Engineer: The binder covers a patch of helix, strand and loop on a Bacteroidota 3-hydroxyacyl-ACP dehydratase.

The target: MTNAQPYIPQQPPFVMVDYLLECSEHSAVTQFSIRPENIFVQNGQLAEPGLIENIAQTAAAQAGFISHKAGLPPPVGFIASIDNLEIFALPAVEKTLTSTVEVTNRVFNVAIISGKVACGGQMLARCEMKIFLQPGE

The starting antibody Fv: VH: QVQLVESGGGLVKPGGSLRLSCAASGFSLGFYLTSWVRQAPGKGLEWVGRIQSKPNGSTTDYAAPVKGRFTFSRDDSKNTLYLQMSSLKTEDTALYYCTTWLTLPSFGILSIGYWGQGTLVTVSS VL: DIQMTQSPSSLSASVGDRVTITCRASQSINIFLNWYQQKPGKAPKFLIYAADVLEGGVPSRFRGSGSGTDFTLTISSLQPEDFATYYCQQLGSTPWTFGQGTKVEIK

Predicted structure:
Amino acid sequence: MTNAQPYIPQQPPFVMVDYLLECSEHSAVTQFSIRPENIFVQNGQLAEPGLIENIAQTAAAQAGFISHKAGLPPPVGFIASIDNLEIFALPAVEKTLTSTVEVTNRVFNVAIISGKVACGGQMLARCEMKIFLQPGE
Amino acid sequence: QVQLVESGGGLVKPGGSLRLSCAASGFSLGFYLTSWVRQAPGKGLEWVGRIQSKPNGSTTDYAAPVKGRFTFSRDDSKNTLYLQMSSLKTEDTALYYCTTWLTLPSFGILSIGYWGQGTLVTVSS
Amino acid sequence: DIQMTQSPSSLSASVGDRVTITCRASQSINIFLNWYQQKPGKAPKFLIYAADVLEGGVPSRFRGSGSGTDFTLTISSLQPEDFATYYCQQLGSTPWTFGQGTKVEIK
């Protein structure tokens, strides 16, 4: 169980992943506990943008960990599209999310990922994302 | 079901004030960036300004012609954004649209939102 | 401010024609450009975002392309419901300026 924060560019209060549980060239699994003060919490629940951001930061953590293993700085990227988004339920505060991303295609500076987030074995959301990598400064 | 409904338009004299409302249903407005766009009769689209989502600090930005005269505010308990307009001029006459945009803190702006139907503001003596 | 120059300002075309509309930004906006369709008396409708991503329900005859400063909207075979005014909008930096619009009329 590895702290995910060193592998993502976001800083508190924007951090939406806690631990990197598994990571490979093609996938990653993260864990995140929903705190009441989280910026995407309303009425005791994490809102759908929080689930989307959790998946996005899982993808960022995967890319950052792989770059770190290669001795390179974390890549800078942006989401160009979110496709096939399905939100099945919103989780309450204090619950722990387990999120999985898989890199399904990679063409030049574009990664296509499939992501999902679950709580207690129940799938909460899934989508596909197209992520463009930007040149660093 | 996502819906945006603008209201509060009407006739006002130059120099007057008016408050427009943008009420959201089916989602929590505070987690989205909201932008106003206006269209004068027979003219093109003109960006008026935007207010960021709460996670991105609720910062505001305004087009130069309206800066200092228009102010955004958001009431989360009513799921409603307000556009307070003051010192109105005849060139502010337009149909005002409210739009929403998903923004993620680290990745930018995604067009996952609706346009409202618009509310007409007429500034005339 | 980033100026958006849209061409042409109007055009006449027949059903089945290939139509090309361009937008040029006064400085780079990466891929942060949207296209909108507006019919008379209606609110604008999202057509394309991020330069080339079709909004859900938009027919595949619409195609966006470009990056940086030069962007194109193409309709491969014009249909009767496509007669409308089209706008581009940059979202690279505030103010998020629009092009002046392109009116597509039936010939």
């Amino acid at each position: 169980m590895t702290n995910a924060q060193p592998y993502i560019p976001q800083q508190p209060p924007f951090v939406m992943v806690d631990y990197l549980l598994e990571c490979s060239e093609h996938s990653a699994v993260t864990q995140f506990s929903i705190r009441p003060e989280n910026i995407f919490v309303q009425n005791g629940q994490l809102a759908e943008p929080g689930l989307i951001e959790n998946i996005a930061q899982t993808a960022a953590a995967q890319a950052g960990f792989i770059s770190h293993k290669a001795g390179l700085p974390p890549p800078v990227g942006f989401i160009a599209s979110i496709d096939n988004l399905e939100i099945f339920a919103l989780p309450a505060v204090e619950k722990t999310l387990t999120s999985t991303v898989e890199v399904t295609n990679r063409v030049f500076n574009v990664a296509i990922i499939s992501g999902k987030v679950a709580c207690g074995g129940q799938m909460l959301a899934r989508c596909e994302m197209k992520i463009f990598l930007q040149p660093g400064e | 079901q996502v819906q945006l409904v603008e209201s509060g338009g009407g006739l006002v004299k130059p120099g007057g004030s008016l408050r427009l409302s943008c009420a959201a249903s089916g989602f929590s407005l505070g987690f989205y960036l909201t932008s106003w766009v206006r269209q004068a009769p027979g003219k093109g689209l003109e960006w008026v300004g935007r207010i960021q989502s709460k996670p991105n600090g609720s910062t505001t930005d305004y087009a130069a012609p309206v800066k200092g005269r228009f102010t955004f505010s958001r009431d989360d308990s009513k799921n409603t954004l307000y556009l307070q307009m003051s010192s109105l001029k005849t060139e502010d006459t337009a149909l005002y649209y409210c739009t929403t945009w998903l923004t993620l803190p680290s990745f930018g702006i995604l067009s996952i939102g609706y346009w409202g139907q618009g509310t007409l503001v007429t500034v005339s003596s | 401010d980033i100026q958006m120059t849209q061409s042409p300002s109007s055009l006449s075309a027949s059903v089945g024609d290939r139509v090309t509309i361009t937008c040029r930004a006064s400085q780079s906006i990466n891929i942060f450009l949207n296209w909108y369709q507006q019919k008379p008396g209606k609110a604008p409708k999202f057509l394309i975002y991020a330069a080339d991503v079709l909004e859900g329900g938009v027919p595949s005859r619409f195609r966006g392309s470009g990056s940086g400063t030069d962007f194109t909207l193409t309709i491969s075979s014009l249909q009767p419901e496509d007669f409308a005014t089209y706008y581009c909008q940059q979202l690279g930096s505030t103010p998020w300026t629009f092009g002046q619009g392109t009116k597509v009329e039936i010939k």

Analyst: All structures and binding effects here are predicted, not measured. Numbering is sequential along each chain; H: and L: mark the binder's heavy and light chains, and target residues have no prefix.

Engineer: Round one changes H:Phe27 to Arg and H:Ser106 to Glu. The phenylalanine grazes Glu48; the serine, in CDR-H3, hydrogen-bonds to Gln10 and Glu53. Does this outperform the start?

Analyst: No, it is predicted to underperform. H:Glu106 rests against Gln10 but trades those hydrogen bonds for a negative charge beside Glu53, which probably repels it.

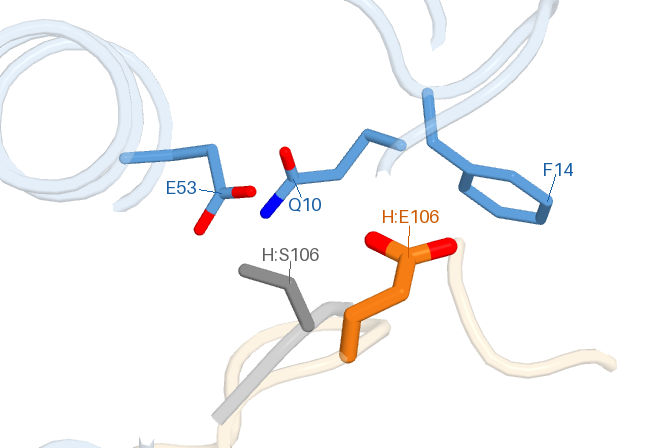
H:Ser106 to Glu near Gln10 and Glu53, with the old side chain gray, the new orange and target residues blue. Here and below, any dashes link polar atoms that lie close in one sampled model; some don't hold up in repeat predictions, and the text doesn't count them.

Engineer: Round two changes H:Pro55 to Leu, against Ile39 and Phe40, and H:Phe107 to Gly, against Ala56 and Ile79. How is binding affected?

Analyst: Positively, in the prediction, making this the running best. The leucine keeps both partners, the glycine skims Phe78 and Ile79, and H:Ser106 gains contact with Ile79. Removing the ring may let CDR-H3 settle, though either edit could be responsible.

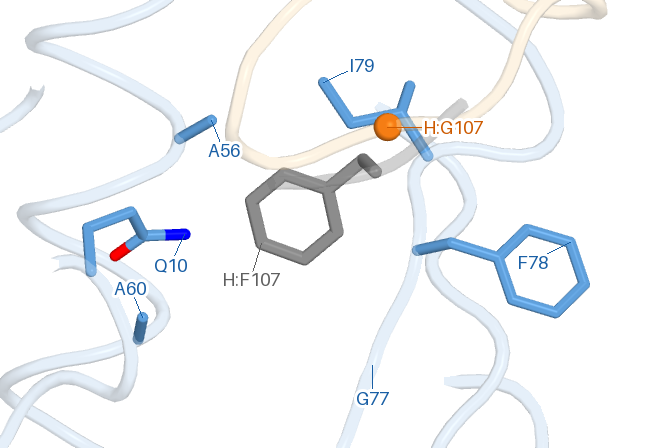
H:Phe107 to Gly near Ala56, Phe78 and Ile79.

Engineer: Round three changes H:Leu104 to Met and H:Gly107 to Asn. The leucine nestles among Phe40, Pro49, Ile52 and Glu53. Is that neutral?

Analyst: No, it is predicted to be very detrimental. No reliable pose emerges, so contacts cannot explain why.

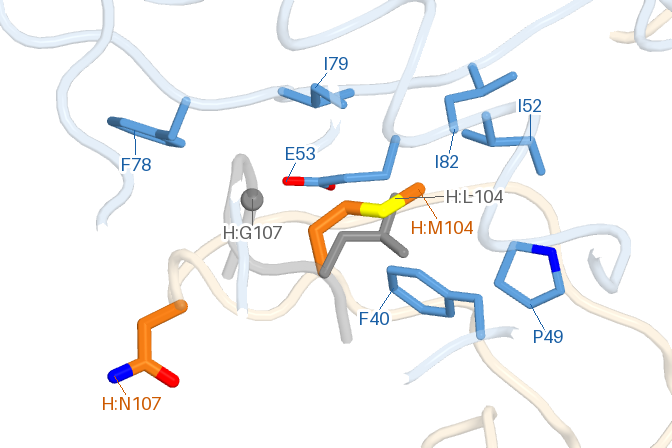
H:Leu104 to Met and H:Gly107 to Asn, with Pro49, Ile52 and Ile79.

Engineer: Round four changes L:Leu54 to Ile and L:Glu55 to Asp, both in CDR-L2 without lasting target contact. Does it bind better?

Analyst: No, predicted binding is about the same, so the running best stays. Neither replacement engages the target, which likely explains it.

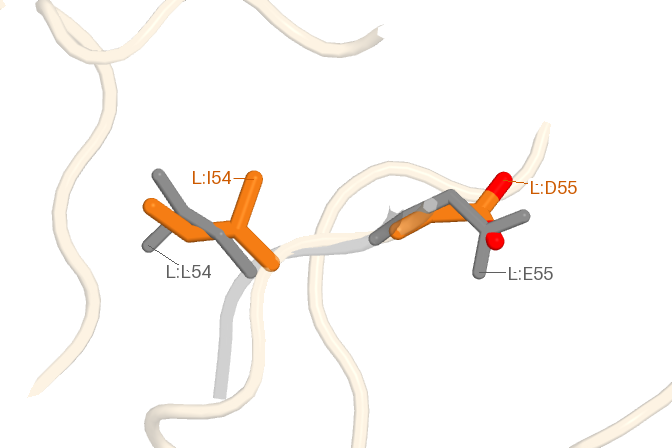
L:Leu54 to Ile and L:Glu55 to Asp, with the old binder overlaid on the new pose and no target residue nearby.

Engineer: Round five changes H:Pro105 to Ser, against Phe14, Phe40 and Glu53, and H:Gly107 to Met, beside Phe78 and Ile79. Does this beat the running best?

Analyst: No, it is predicted to fall far short. The pose is uncertain; lost proline rigidity or crowding at H:107 are only guesses.

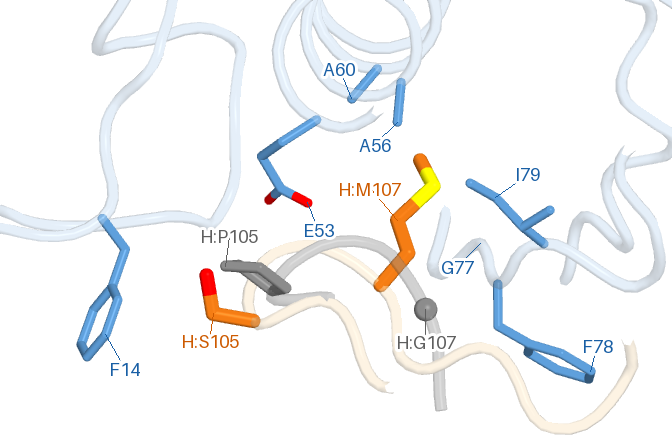
H:Pro105 to Ser and H:Gly107 to Met, with Phe14, Glu53 and Ile79.

Engineer: Round six changes H:Ser28 to Gln and H:Ser106 to His. The first serine brushes Gln42; the second hydrogen-bonds to Gln10, Glu53 and, backbone to backbone, Ile79. What happens to binding?

Analyst: It drops sharply in the prediction. H:Gln28 hydrogen-bonds to Gln42, but H:His106 loses the serine's bonds, perhaps because its ring is too bulky there.

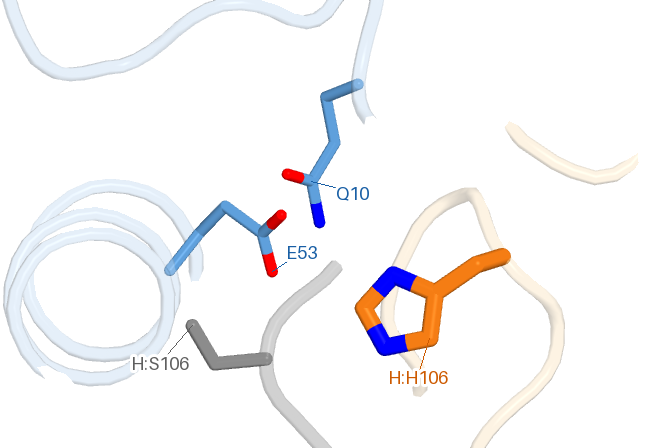
H:Ser106 to His near Gln10 and Glu53, with the old binder overlaid on the new pose.

Engineer: Round seven changes H:Gly30 to Arg, H:Ser111 to Asn and L:Asn30 to Tyr. None of the originals touches the target consistently. Is this neutral?

Analyst: No, it is predicted to help, and all three carry forward. The arginine grazes Ile39 and the tyrosine Phe132, while L:Val53 gains Asp83 and H:Phe31 loses Ala47. Longer side chains may extend the interface's rim, but these light contacts explain little.

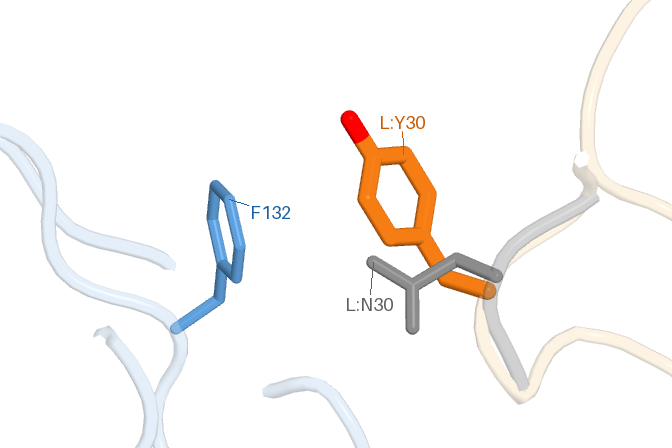
L:Asn30 to Tyr near Phe132, with the old binder overlaid on the new pose.

Engineer: Round eight changes H:Leu102 to Phe, against Pro49, and L:Phe32 to Trp, against Phe78 and Ala80. Is binding better?

Analyst: No, it is computed to be much worse. H:Phe102 adds Ile52, but the tryptophan only skims Phe78, and H:Leu104 loses Phe40. The larger rings may disturb the existing fit.

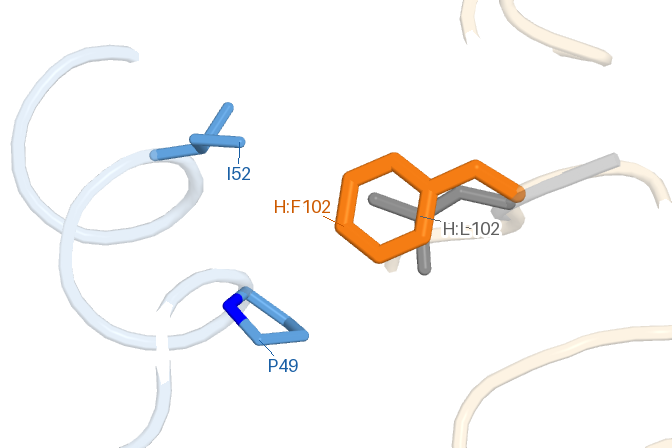
H:Leu102 to Phe near Pro49 and Ile52.

Engineer: Round nine changes H:Phe31 to Met, against Ile39 and Phe40; H:Ser106 to Ala, at Glu53 and Ile79; and framework L:Tyr49 to Phe, just reaching Ser81 and Ile82. Does this outperform the running best?

Analyst: No, it is predicted to underperform badly. The methionine meets Phe40 and Pro49, and L:Phe49 disengages. The alanine keeps the backbone hydrogen bond to Glu53 but lacks the hydroxyl for the side-chain one, plausibly part of the cost.

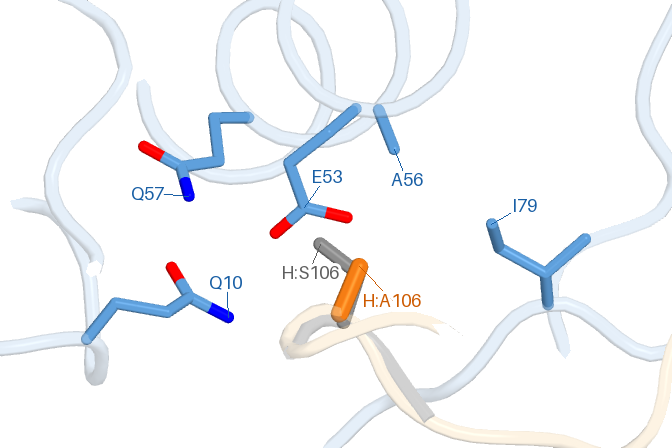
H:Ser106 to Ala near Glu53 and Ile79.

Engineer: Round ten changes H:Leu102 to Glu, against Pro49; H:Leu110 to Phe, against Ile79 and Ile82; and L:Ile31 to Leu, faintly touching Ala80. How is binding affected?

Analyst: Very negatively, as modelled. H:Phe110 adds Ile52, and L:Leu31 lies against Ala80 and Val110. However, H:Glu102 sits near Glu48, and repulsion may outweigh the extra packing.

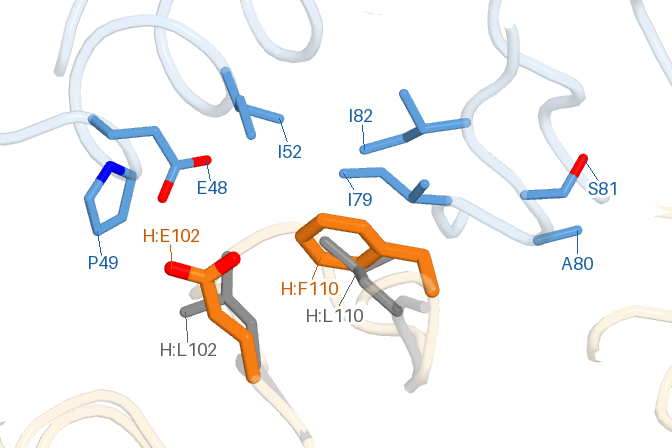
H:Leu102 to Glu and H:Leu110 to Phe near Glu48, Ile52 and Ile82.

Engineer: Round eleven changes H:Leu29 to Val, without stable target contact, and H:Leu110 to Thr, against Ile79 and Ile82. Is that neutral?

Analyst: No, it is predicted to be beneficial and becomes the running best. The threonine keeps only Ile82, but H:Asn111 gains Ser81, H:Ile112 gains Ile82 and H:Phe31 regains Ala47. L:Asp52 loses its salt bridge to Lys130, and L:Val53 leaves Asp83. A smaller residue may let CDR-H3 approach the strand, though the valine could contribute indirectly.

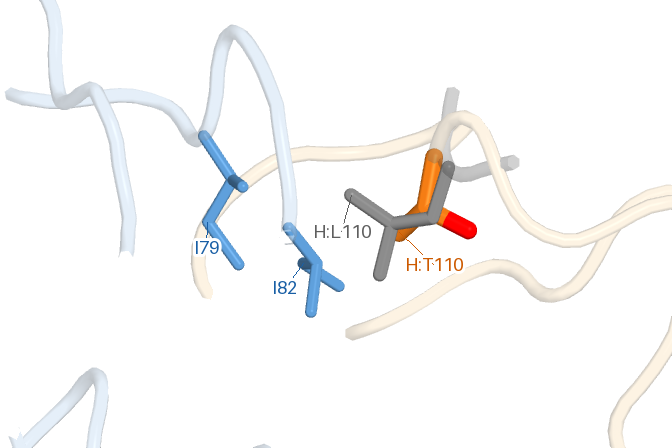
H:Leu110 to Thr near Ile79 and Ile82.

Engineer: Round twelve changes H:Arg30 to Tyr, H:Leu104 to Tyr and H:Gly107 to Thr. The arginine hydrogen-bonds to Ile39's backbone, the leucine spans Phe40 and the helix, and the glycine skims Phe78 and Ile79. Does it bind better?

Analyst: No, far worse by prediction. The Ile39 bond disappears, H:Tyr104 trades Phe40 and Pro49 for Ile79, and the threonine grazes Gly77 and Phe78. H:Pro105 and H:Ser106 lose their hold on Glu53, suggesting that added bulk displaces the loop.

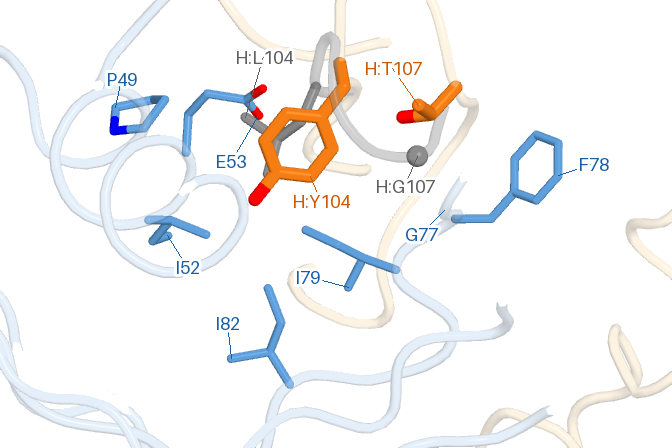
H:Leu104 to Tyr and H:Gly107 to Thr near Ile52, Glu53 and Phe78.

Engineer: Round thirteen changes H:Pro105 to Lys, against Phe14, Phe40 and Glu53; H:Asn111 to Thr, at Ser81 and Ile82's backbone; and L:Ala50 to Leu, brushing Ala80. Does this beat the running best?

Analyst: No, its predicted binding is far poorer. The threonine preserves the asparagine's contacts, and the leucine meets Ala80 and Ser81. The lysine keeps Phe14 and makes a backbone hydrogen bond with Glu53, but H:Leu104 loses Pro49 and Glu53. Proline may be holding the loop in shape.

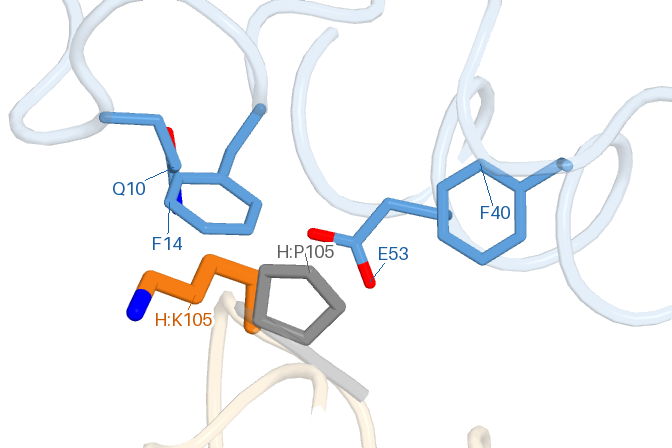
H:Pro105 to Lys near Phe14, Phe40 and Glu53.

Engineer: Round fourteen changes H:Phe31 to Val and H:Ser106 to Asn. The ring covers Phe40, Ala47 and Pro49; the serine hydrogen-bonds to Glu53. How does binding respond?

Analyst: It is predicted to suffer greatly. Without a dependable pose, contacts offer no explanation.

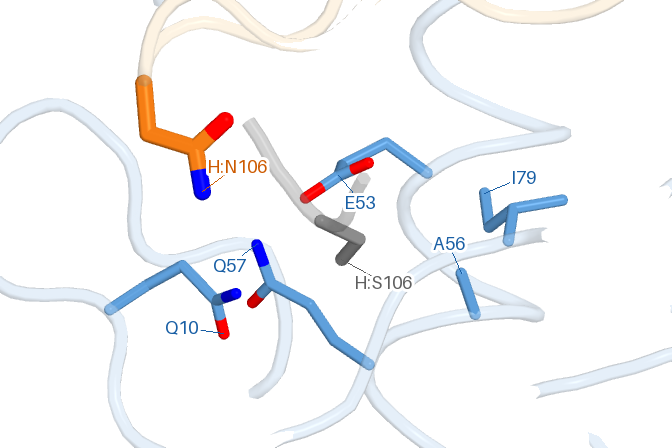
H:Ser106 to Asn near Gln10 and Glu53, with the variant overlaid on the earlier pose.

Engineer: Round fifteen changes H:Gly107 to Thr, beside Phe78 and Ile79, and H:Asn111 to Met. The asparagine touches Ser81 and hydrogen-bonds to Ile82's backbone. Is this neutral?

Analyst: No, it is computed to be very harmful. The threonine presses on Phe78 and Ile79, and the methionine on Ile79 and Ile82. The hydrogen bond vanishes, and H:Leu55, H:Leu104 and H:Thr110 lose packing, possibly through crowding.

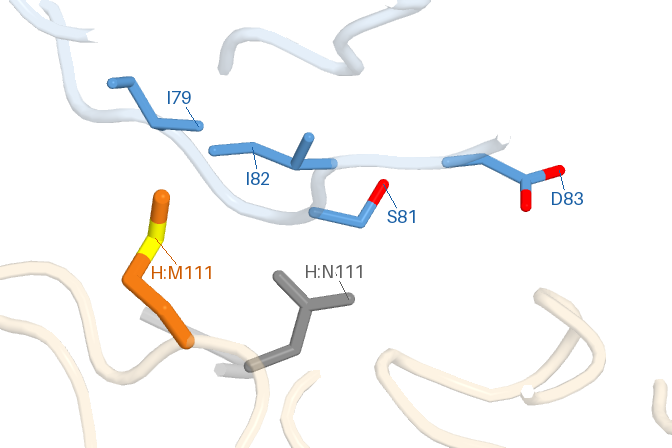
H:Asn111 to Met near Ile79, Ser81 and Ile82.

Engineer: Which design is best overall?

Analyst: Round eleven's, predicted to bind far better than the start. It carries H:Val29, H:Arg30, H:Leu55, H:Gly107, H:Thr110, H:Asn111 and L:Tyr30.

Its sequence: VH: QVQLVESGGGLVKPGGSLRLSCAASGFSVRFYLTSWVRQAPGKGLEWVGRIQSKLNGSTTDYAAPVKGRFTFSRDDSKNTLYLQMSSLKTEDTALYYCTTWLTLPSGGITNIGYWGQGTLVTVSS VL: DIQMTQSPSSLSASVGDRVTITCRASQSIYIFLNWYQQKPGKAPKFLIYAADVLEGGVPSRFRGSGSGTDFTLTISSLQPEDFATYYCQQLGSTPWTFGQGTKVEIK

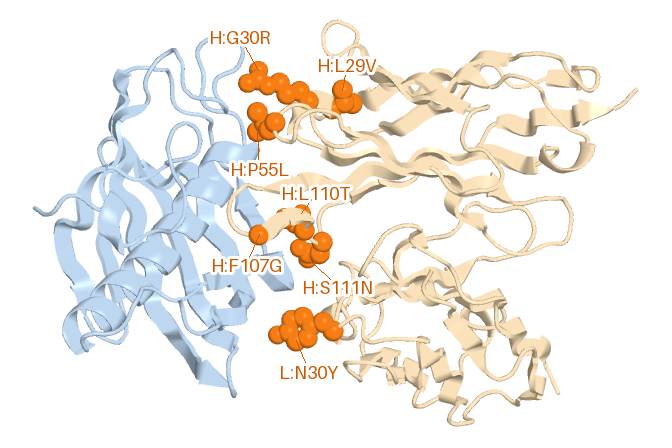
The final complex, with the target pale blue, the binder pale orange and side chains differing from the start as orange spheres.

Engineer: What does this target want from a binder?

Analyst: Edits always come in groups here, so individual preferences are inferences. The predictions favor a CDR-H3 with hydrophobic H:Leu102 and H:Leu104 around Pro49, rigid H:Pro105 against Phe14 and Phe40, and the small hydroxyl of H:Ser106 bonded to Glu53. Along the strand, they favor glycine at H:107, compact H:Thr110 alongside H:Ile112 on Ile82, and polar H:Asn111 reaching its backbone. H:Phe31 and H:Leu55 cover Phe40, while light-chain aromatics cover Phe78 and Phe132.

They disfavor acidic side chains near Glu48 or Glu53, replacing H:Pro105 or H:Ser106, and extra bulk at H:104 or H:107, even when it brings new contacts.